# Editing a minibinder against a DUF4354 domain-containing protein

Target, a DUF4354 domain-containing protein from Enterobacterales: MKMSYVICSALLALTTISAHASPVKTPDLRIDAFKKEQGALAQRGELLYEVVFDVNVANLQNEDFKMPKSCFILSDEKGNKVVSSGISANLLMHYGGLDSKEGIVMFTSKDKNIYDMSLVRWSSTGCQSNTAKG

Starting binder: VLGEEVLREAADDDEAAERYFREIDERAAELDPERQRRLLRLVLQGMVIAAREGGRDLAEKPVMRRFLERYGLVEEYERLRRRREAQ

The predicted pose of the binder on its target:
Amino acid sequence: MKMSYVICSALLALTTISAHASPVKTPDLRIDAFKKEQGALAQRGELLYEVVFDVNVANLQNEDFKMPKSCFILSDEKGNKVVSSGISANLLMHYGGLDSKEGIVMFTSKDKNIYDMSLVRWSSTGCQSNTAKG
Amino acid sequence: VLGEEVLREAADDDEAAERYFREIDERAAELDPERQRRLLRLVLQGMVIAAREGGRDLAEKPVMRRFLERYGLVEEYERLRRRREAQ
């Protein structure tokens, strides 16, 4: 029977995925990012490329979220990564339950490929590097 | 924190979407109406952004359309999606 086949063939998958009604929870913090601007600065014969994102950080829990020391990381599908160079201070503050904050996150790189990078993630590690390597 | 990645998985995987929205339903059921509305608006925002990044209208997926219809959010989703496309 079709339902039986799905159940039997996915038995290990169901156990590895865990039941839909089981401990997997909706993610607690969601990062939404939207590129607003890009540009370049020429200094001493070098170009420094810059992208600016509007960022929304949403706490999907009814409970407060205490934002740890952290940063944002911009990446692409090739594994290139750039650590944020500027972050609106309000994005790194305390979040109430079901609260969201908007601000700006800036990334810079000597590589123009930064213009084609679009995935922005939050991170509590790797924040001291000018360029994060995955 | 994996919020954006989970919603992106939901956009490409019907089983992940079912799990995601079942969890949202469970959370919403335990909130008063004002907090329920706040949660649902955050979820809508995420859906609009995921649709834009995936290049497809998530309301075409049955599980996501059922969610929108359950909470009366179809028109709000469409309005938000158009606004984001126009920017």

Every structure and every effect on binding described here was predicted by computation rather than measured.

## Gly3Leu/Ile24His/Arg38Asn/Leu39Trp

Gly3Leu/Ile24His/Arg38Asn/Leu39Trp gave a large predicted loss against the starting binder, the first template. Binder Gly3 had made a backbone hydrogen bond with target Leu29, while Ile24 had no stable contact. On helix 3, Arg38 and Leu39 had rested against target Leu98, with Arg38 also hydrogen-bonding to the target's Gly97 backbone. The variant could not be placed reliably, so no single edit could be blamed.

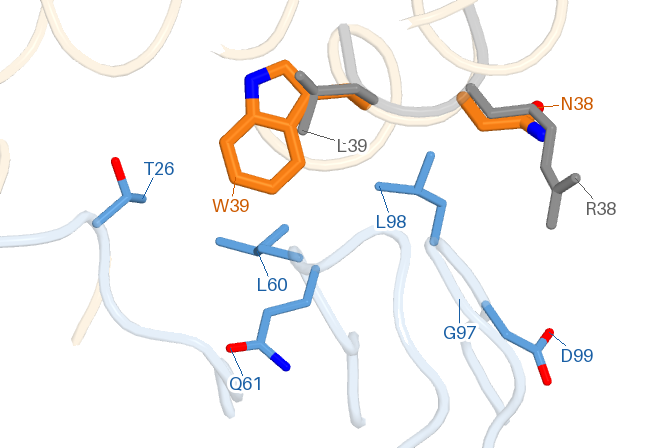
Arg38Asn/Leu39Trp near target Leu60, Gly97 and Leu98, with old side chains gray, new ones orange and target residues blue. Only one of the repeated predictions is pictured each time, with dashes for its possible hydrogen bonds; only those that persist from model to model count as bonds in the text.

## Glu23Ala/Val43Gln

Glu23Ala/Val43Gln was disfavored by the calculation. Binder position 23, on helix 2, had no lasting contact before or after. Val43, on helix 3, had grazed target Arg30, and glutamine lost that touch as the binder adopted a different pose. Such slight contacts did little to explain the result.

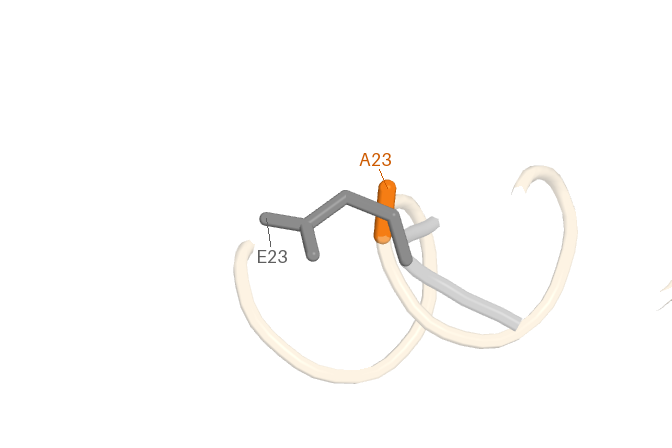
Glu23Ala, with no target residue close enough to be drawn.

## Arg8Ile/Gln45Tyr/Arg52Val/Arg84Trp

Arg8Ile/Gln45Tyr/Arg52Val/Arg84Trp was predicted to destabilize the complex severely, leaving no dependable pose. Binder Arg52 had lain against target Phe34, a ring that short valine may have struggled to reach. Gln45 had brushed target Arg30 and Asn56, Arg84 had brushed Phe34, and Arg8 had no regular partner. Removing three positive charges at once may also have mattered.

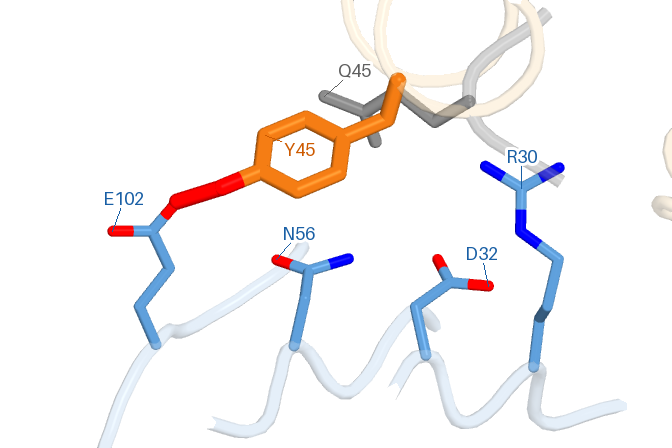
Gln45Tyr beside target Arg30, Asp32, Asn56 and Glu102.

## Arg19Tyr/Leu31Thr/Gln87Ile

With Arg19Tyr/Leu31Thr/Gln87Ile, the predicted loss was large and the binder's position became uncertain. Only Leu31, in the loop between helices 2 and 3, had consistently touched the target, at Asn62. Smaller, more polar threonine may have covered that residue poorly, although the other edits could have disturbed the binder itself.

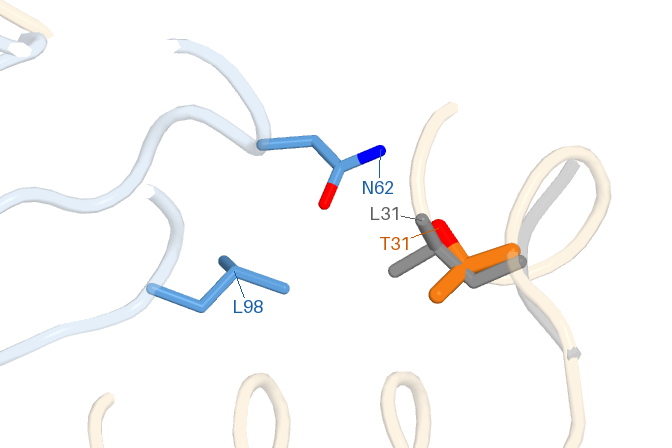
Leu31Thr near target Asn62 and Leu98.

## Arg52Lys/Glu53Gln

Arg52Lys/Glu53Gln was favored by the calculation. Binder Glu53, on helix 3, had only skimmed target Ala33, whereas Gln53 hydrogen-bonded to its backbone. Glutamine's amide can donate a hydrogen bond as well as accept one, and it removed a negative charge near target Asp32. That plausibly outweighed the Phe34 contact lost with Lys52, though the edits were not separated. This variant became the template.

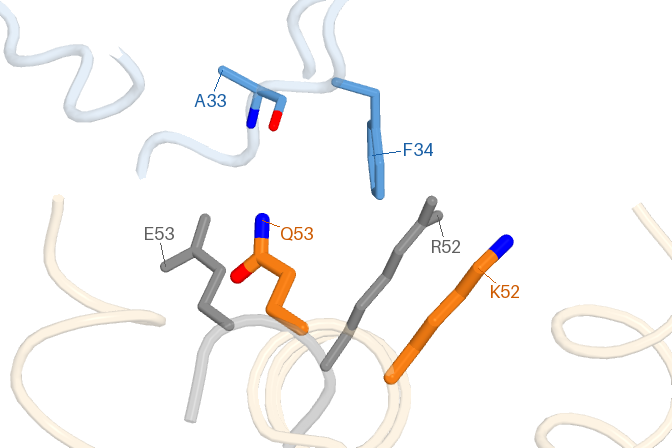
Arg52Lys/Glu53Gln beside target Ala33 and Phe34.

## Glu4Ser/Ile49Ala/Arg84Tyr

Glu4Ser/Ile49Ala/Arg84Tyr produced a predicted gain. On helix 1, binder Glu4 had leaned on target Leu119; Ser4 instead sat against target Ile31 and hydrogen-bonded to its backbone. A short hydroxyl side chain seemed well suited to approaching this strand closely.

Binder Ala49 kept isoleucine's contacts with target Asp32 and Phe34, and position 84 had no stable partner before or after. The new bond was a plausible but unisolated cause. All three edits entered the template, in which Lys52 also reached Phe34.

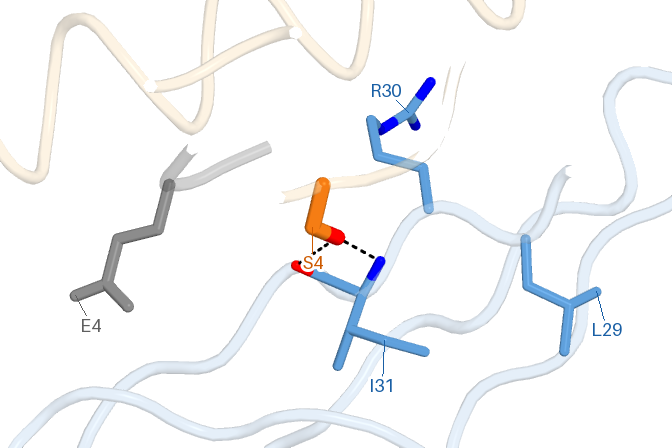
Glu4Ser beside target Leu29, Arg30 and Ile31.

## Leu7Phe/Arg27Tyr/Leu39Trp

The calculation strongly disfavored Leu7Phe/Arg27Tyr/Leu39Trp. Binder Arg27, on helix 2, had formed a salt bridge with target Asp28 and a hydrogen bond to the Leu60 backbone; uncharged tyrosine merely grazed Leu60. Trp39 touched target Leu60 as well as Leu98, while Phe7 lost leucine's faint contact with target Arg30.

The pose shifted, breaking the Ser4 hydrogen bond and a salt bridge between binder Glu5 and target Arg121. A new bridge from binder Arg83 to target Glu102 evidently did not compensate.

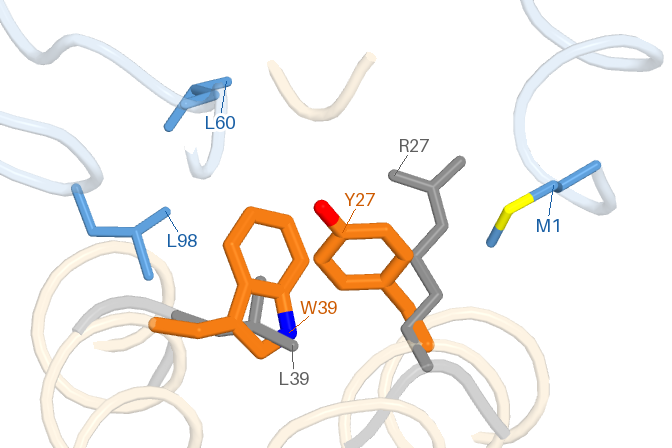
Arg27Tyr/Leu39Trp near target Met1, Leu60 and Leu98.

## Val1Gln/Glu85Ala

Val1Gln/Glu85Ala left predicted binding essentially unchanged. The binder's first residue brushed target Asp28 in either form, with glutamine also skimming target Leu12. Position 85, on helix 5, had no steady contact. Both sites appeared peripheral, and the template was kept.

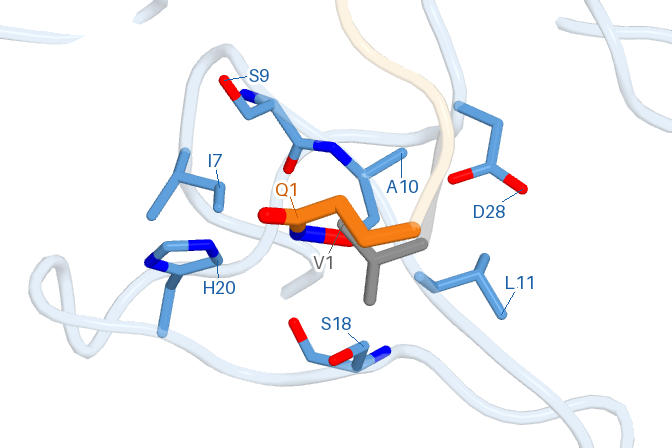
Val1Gln near target Ala10, Leu11, His20 and Asp28.

## Arg27Asn/Gln53Ile

A large predicted loss followed Arg27Asn/Gln53Ile. Binder Asn27, short and neutral, kept neither of arginine's bonds. Ile53, lacking a polar side chain, gave up both the hydrogen bond to target Ala33 and the packing against Phe34.

The binder shifted and lost its Ser4 and Glu5 links too. New hydrogen bonds, from binder Arg35 to the target's Asn62 backbone and from binder Gln45 to target Asn56 and Ser100, apparently could not replace them.

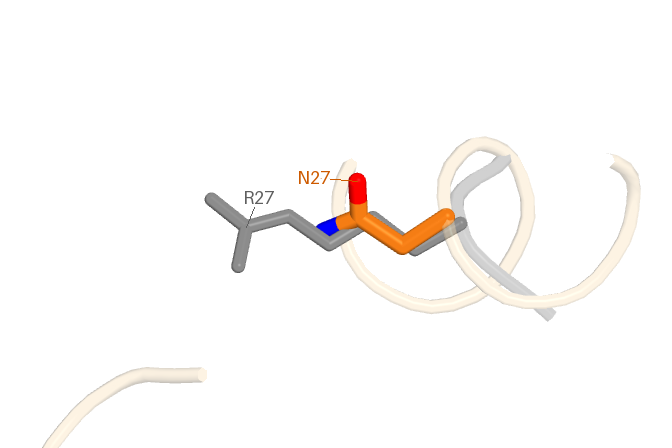
Arg27Asn, with no target residue within drawing range.

## Ser4Met/Leu31Tyr/Lys52Phe

Ser4Met/Leu31Tyr/Lys52Phe was predicted to weaken the complex substantially. Binder Met4 only brushed target Arg30 and Ile31, without serine's hydrogen bond. Tyr31 kept target Asn62 and added Leu98, while Phe52 still met target Phe34. Since both aromatic residues retained their contacts, the missing Ser4 bond was the most visible explanation, though not a proven one.

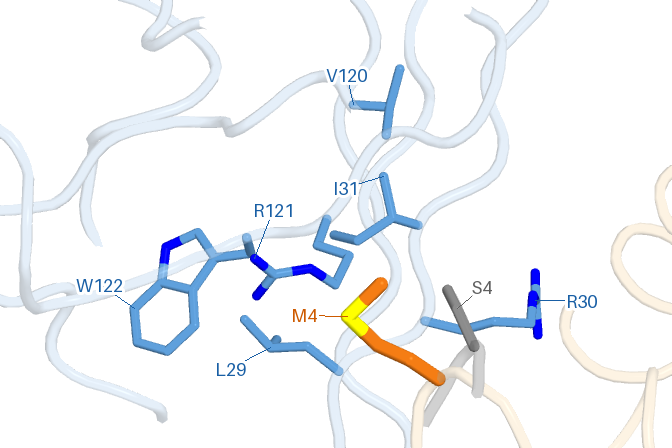
Ser4Met near target Arg30, Ile31 and Arg121.

## Leu31Asn/Leu42Gln/Ala49Asp

Leu31Asn/Leu42Gln/Ala49Asp was heavily disfavored by the calculation, and no reliable pose emerged. Binder Leu42, on helix 3, had nestled against target Leu60 and Leu98 and made a hydrogen bond involving backbone with target Arg30. Polar glutamine probably suited that leucine pair poorly. Asp49 would have put a negative charge beside target Asp32, and Asn31 replaced the leucine covering target Asn62. Any of these could have contributed.

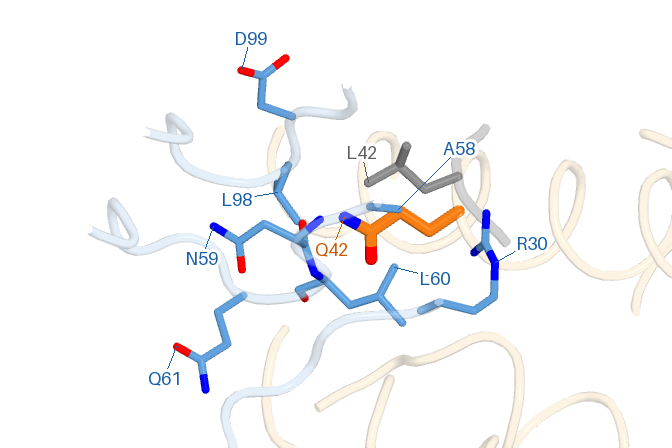
Leu42Gln near target Arg30, Leu60 and Leu98.

## Val1Ile/Arg27Ile

Val1Ile/Arg27Ile brought a predicted loss. Binder Ile27 only grazed target Leu60 and Gln61, its hydrocarbon side chain being unable to reproduce arginine's polar bonds. In the shifted pose, Ile1 found target Arg121 and Trp122, but the Ser4 hydrogen bond disappeared. Like tyrosine and asparagine, isoleucine pointed to a need for length and positive charge at position 27.

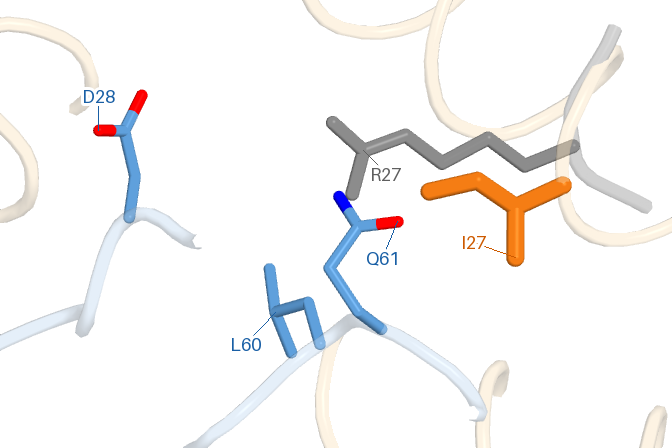
Arg27Ile beside target Asp28, Leu60 and Gln61.

## Ser4Thr/Glu5Lys/Val43Gln

For Ser4Thr/Glu5Lys/Val43Gln, the calculation predicted marked destabilization. Binder Lys5 reversed the charge that had paired with target Arg121, and that contact vanished. Thr4 retained a hydroxyl but lost the hydrogen bond to target Ile31, perhaps because of its extra methyl group or because the pose moved. Gln43 touched target Arg30 and Leu60 only lightly.

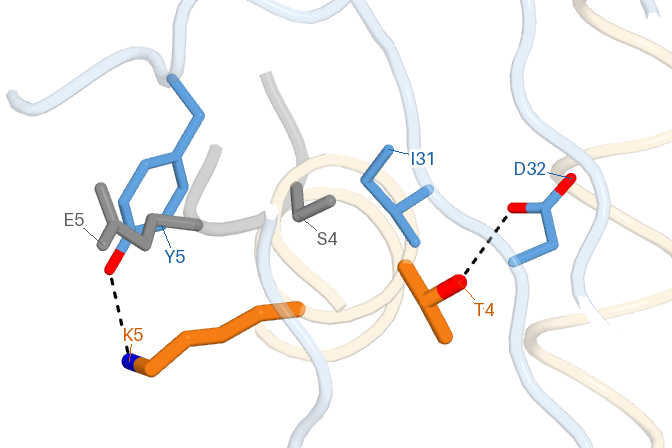
Ser4Thr/Glu5Lys near target Tyr5, Ile31 and Asp32.

## Ser4Glu/Leu7Asp/Arg35Lys/Arg38Gln

Ser4Glu/Leu7Asp/Arg35Lys/Arg38Gln was disfavored by the calculation. Binder Glu4 and Asp7 made no lasting contacts, giving up the bond to target Ile31 and the light touch on Arg30. The pose shifted, and Glu5 parted from target Arg121. On helix 3, Lys35 and Gln38 still lay against target Leu98 as the arginines had, suggesting that the trouble lay mainly in helix 1.

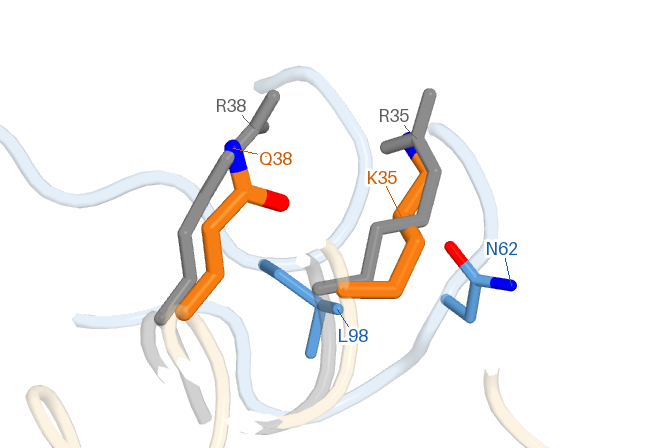
Arg35Lys/Arg38Gln beside target Asn62 and Leu98.

## Tyr20Phe/Leu39Ile/Leu42Phe/Val43Ile

Tyr20Phe/Leu39Ile/Leu42Phe/Val43Ile incurred a large predicted loss, with no trustworthy placement of the binder. Its Tyr20 and Val43 had only skimmed target Leu60 and Arg30, respectively, but Leu39 and Leu42 had both packed against target Leu98. All the replacements were hydrophobic, so shape may have been the problem: isoleucine branches nearer the backbone than leucine, and phenylalanine is larger and more rigid.

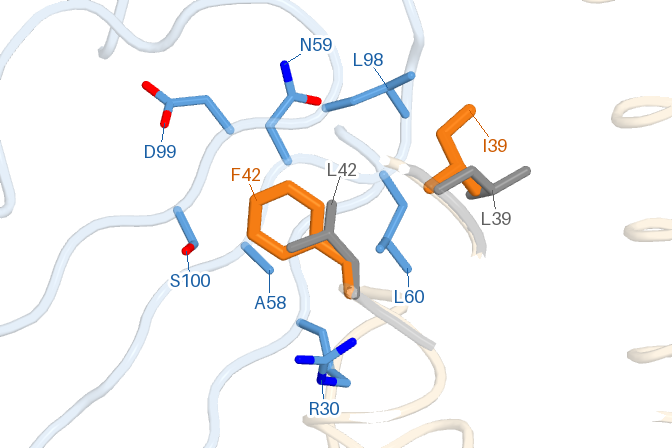
Leu39Ile/Leu42Phe near target Arg30, Leu60 and Leu98.

## Glu5Gln/Arg8Gln/Arg35Glu/Arg38Gln

Glu5Gln/Arg8Gln/Arg35Glu/Arg38Gln was predicted to destabilize the complex greatly and yielded no convincing pose. Binder Gln5 lacked the charge needed for the salt bridge with target Arg121. Arg8 had rested on target Leu119, and Arg35 and Arg38 on Leu98. Gln38 had kept that contact in an earlier variant, so the lost bridge and the overall drop in positive charge were likelier suspects.

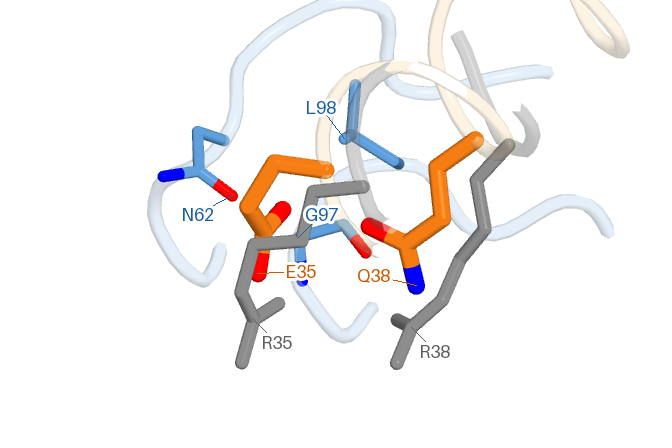
Arg35Glu/Arg38Gln near target Asn62, Gly97 and Leu98.

## Leu39Tyr/Gln45Ala

The calculation strongly disfavored Leu39Tyr/Gln45Ala. Binder Tyr39 reached target Leu60 in addition to Leu98, while position 45 traded light contacts with target Arg30 and Ser100 for ones with Arg30 and Asp32. The binder moved, losing the Ser4 hydrogen bond, the Arg27 salt bridge and Glu5's packing against target Arg121. As with tryptophan, a large ring at position 39 may have gained local contact while displacing other anchors.

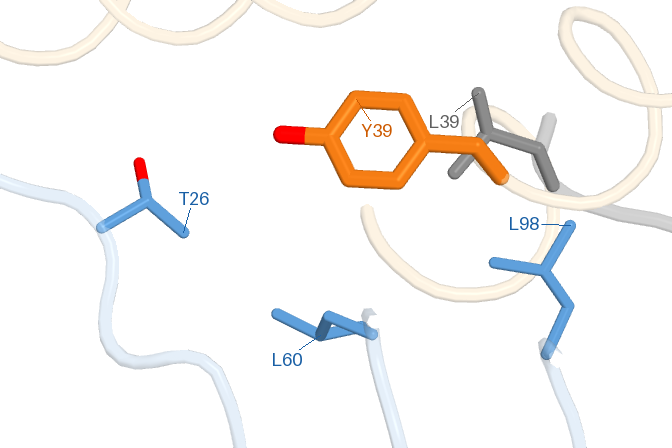
Leu39Tyr beside target Thr26, Leu60 and Leu98.

## Val1Gln/Glu30Arg/Gly54Met/Arg70Lys

Val1Gln/Glu30Arg/Gly54Met/Arg70Lys was predicted to stabilize the complex. Binder Gln1 grazed target Asp28 just as valine had, and positions 30, 54 and 70 had no stable target contacts before or after. The contacts therefore did not explain the gain. Replacing glycine may have steadied helix 3, or added positive charge may have helped. All four edits were carried forward.

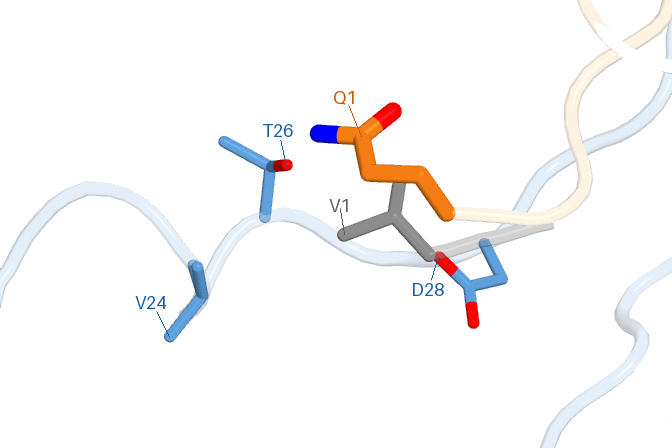
Val1Gln near target Val24, Thr26 and Asp28.

## What this target wants from a binder

That last variant was the best overall, with a confidently modelled interface and a large predicted gain over the start. It carried Val1Gln/Glu4Ser/Glu30Arg/Ile49Ala/Arg52Lys/Glu53Gln/Gly54Met/Arg70Lys/Arg84Tyr.

Final binder: QLGSEVLREAADDDEAAERYFREIDERAARLDPERQRRLLRLVLQGMVAAAKQMGRDLAEKPVMRRFLEKYGLVEEYERLRRRYEAQ

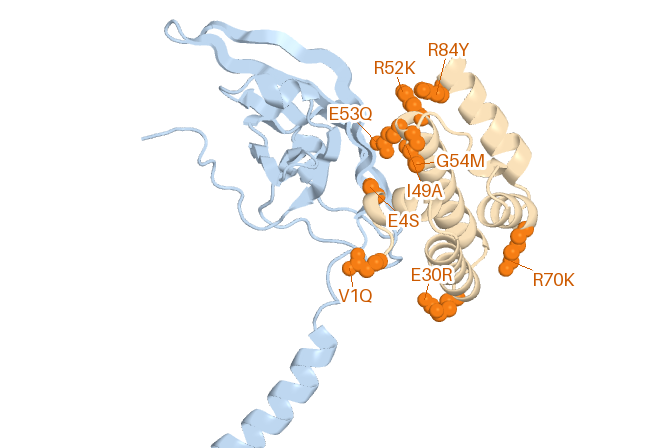
The final complex, with the target pale blue, the binder pale orange and side chains that differ from the start as orange spheres.

The predictions favored a hydrophobic center, with binder Leu39 against target Leu98 and Leu42 against both Leu60 and Leu98. Binder Leu2 packed against target Asp28 and Leu60, Leu31 covered target Asn62, and Arg38 lay along Leu98. Near target Phe34, alanine sufficed at binder position 49, as did lysine at 52.

Around that center, the predictions favored three polar anchors on the binder: small Ser4 for the target's Ile31 backbone, long, positive Arg27 for Asp28 and the Leu60 backbone, and neutral Gln53 for the Ala33 backbone. Binder Glu5 also seemed worth keeping, although its bridge to target Arg121 was not among the final design's main contacts.

The calculation disfavored variants that enlarged Ser4, removed the charge at 5 or 27, replaced the leucines at 31, 39 or 42, or put an acid at 49. Because edits always came in groups, these preferences remained inferences. The recurring pattern was that new contacts in a shifted pose did not make up for the anchors lost.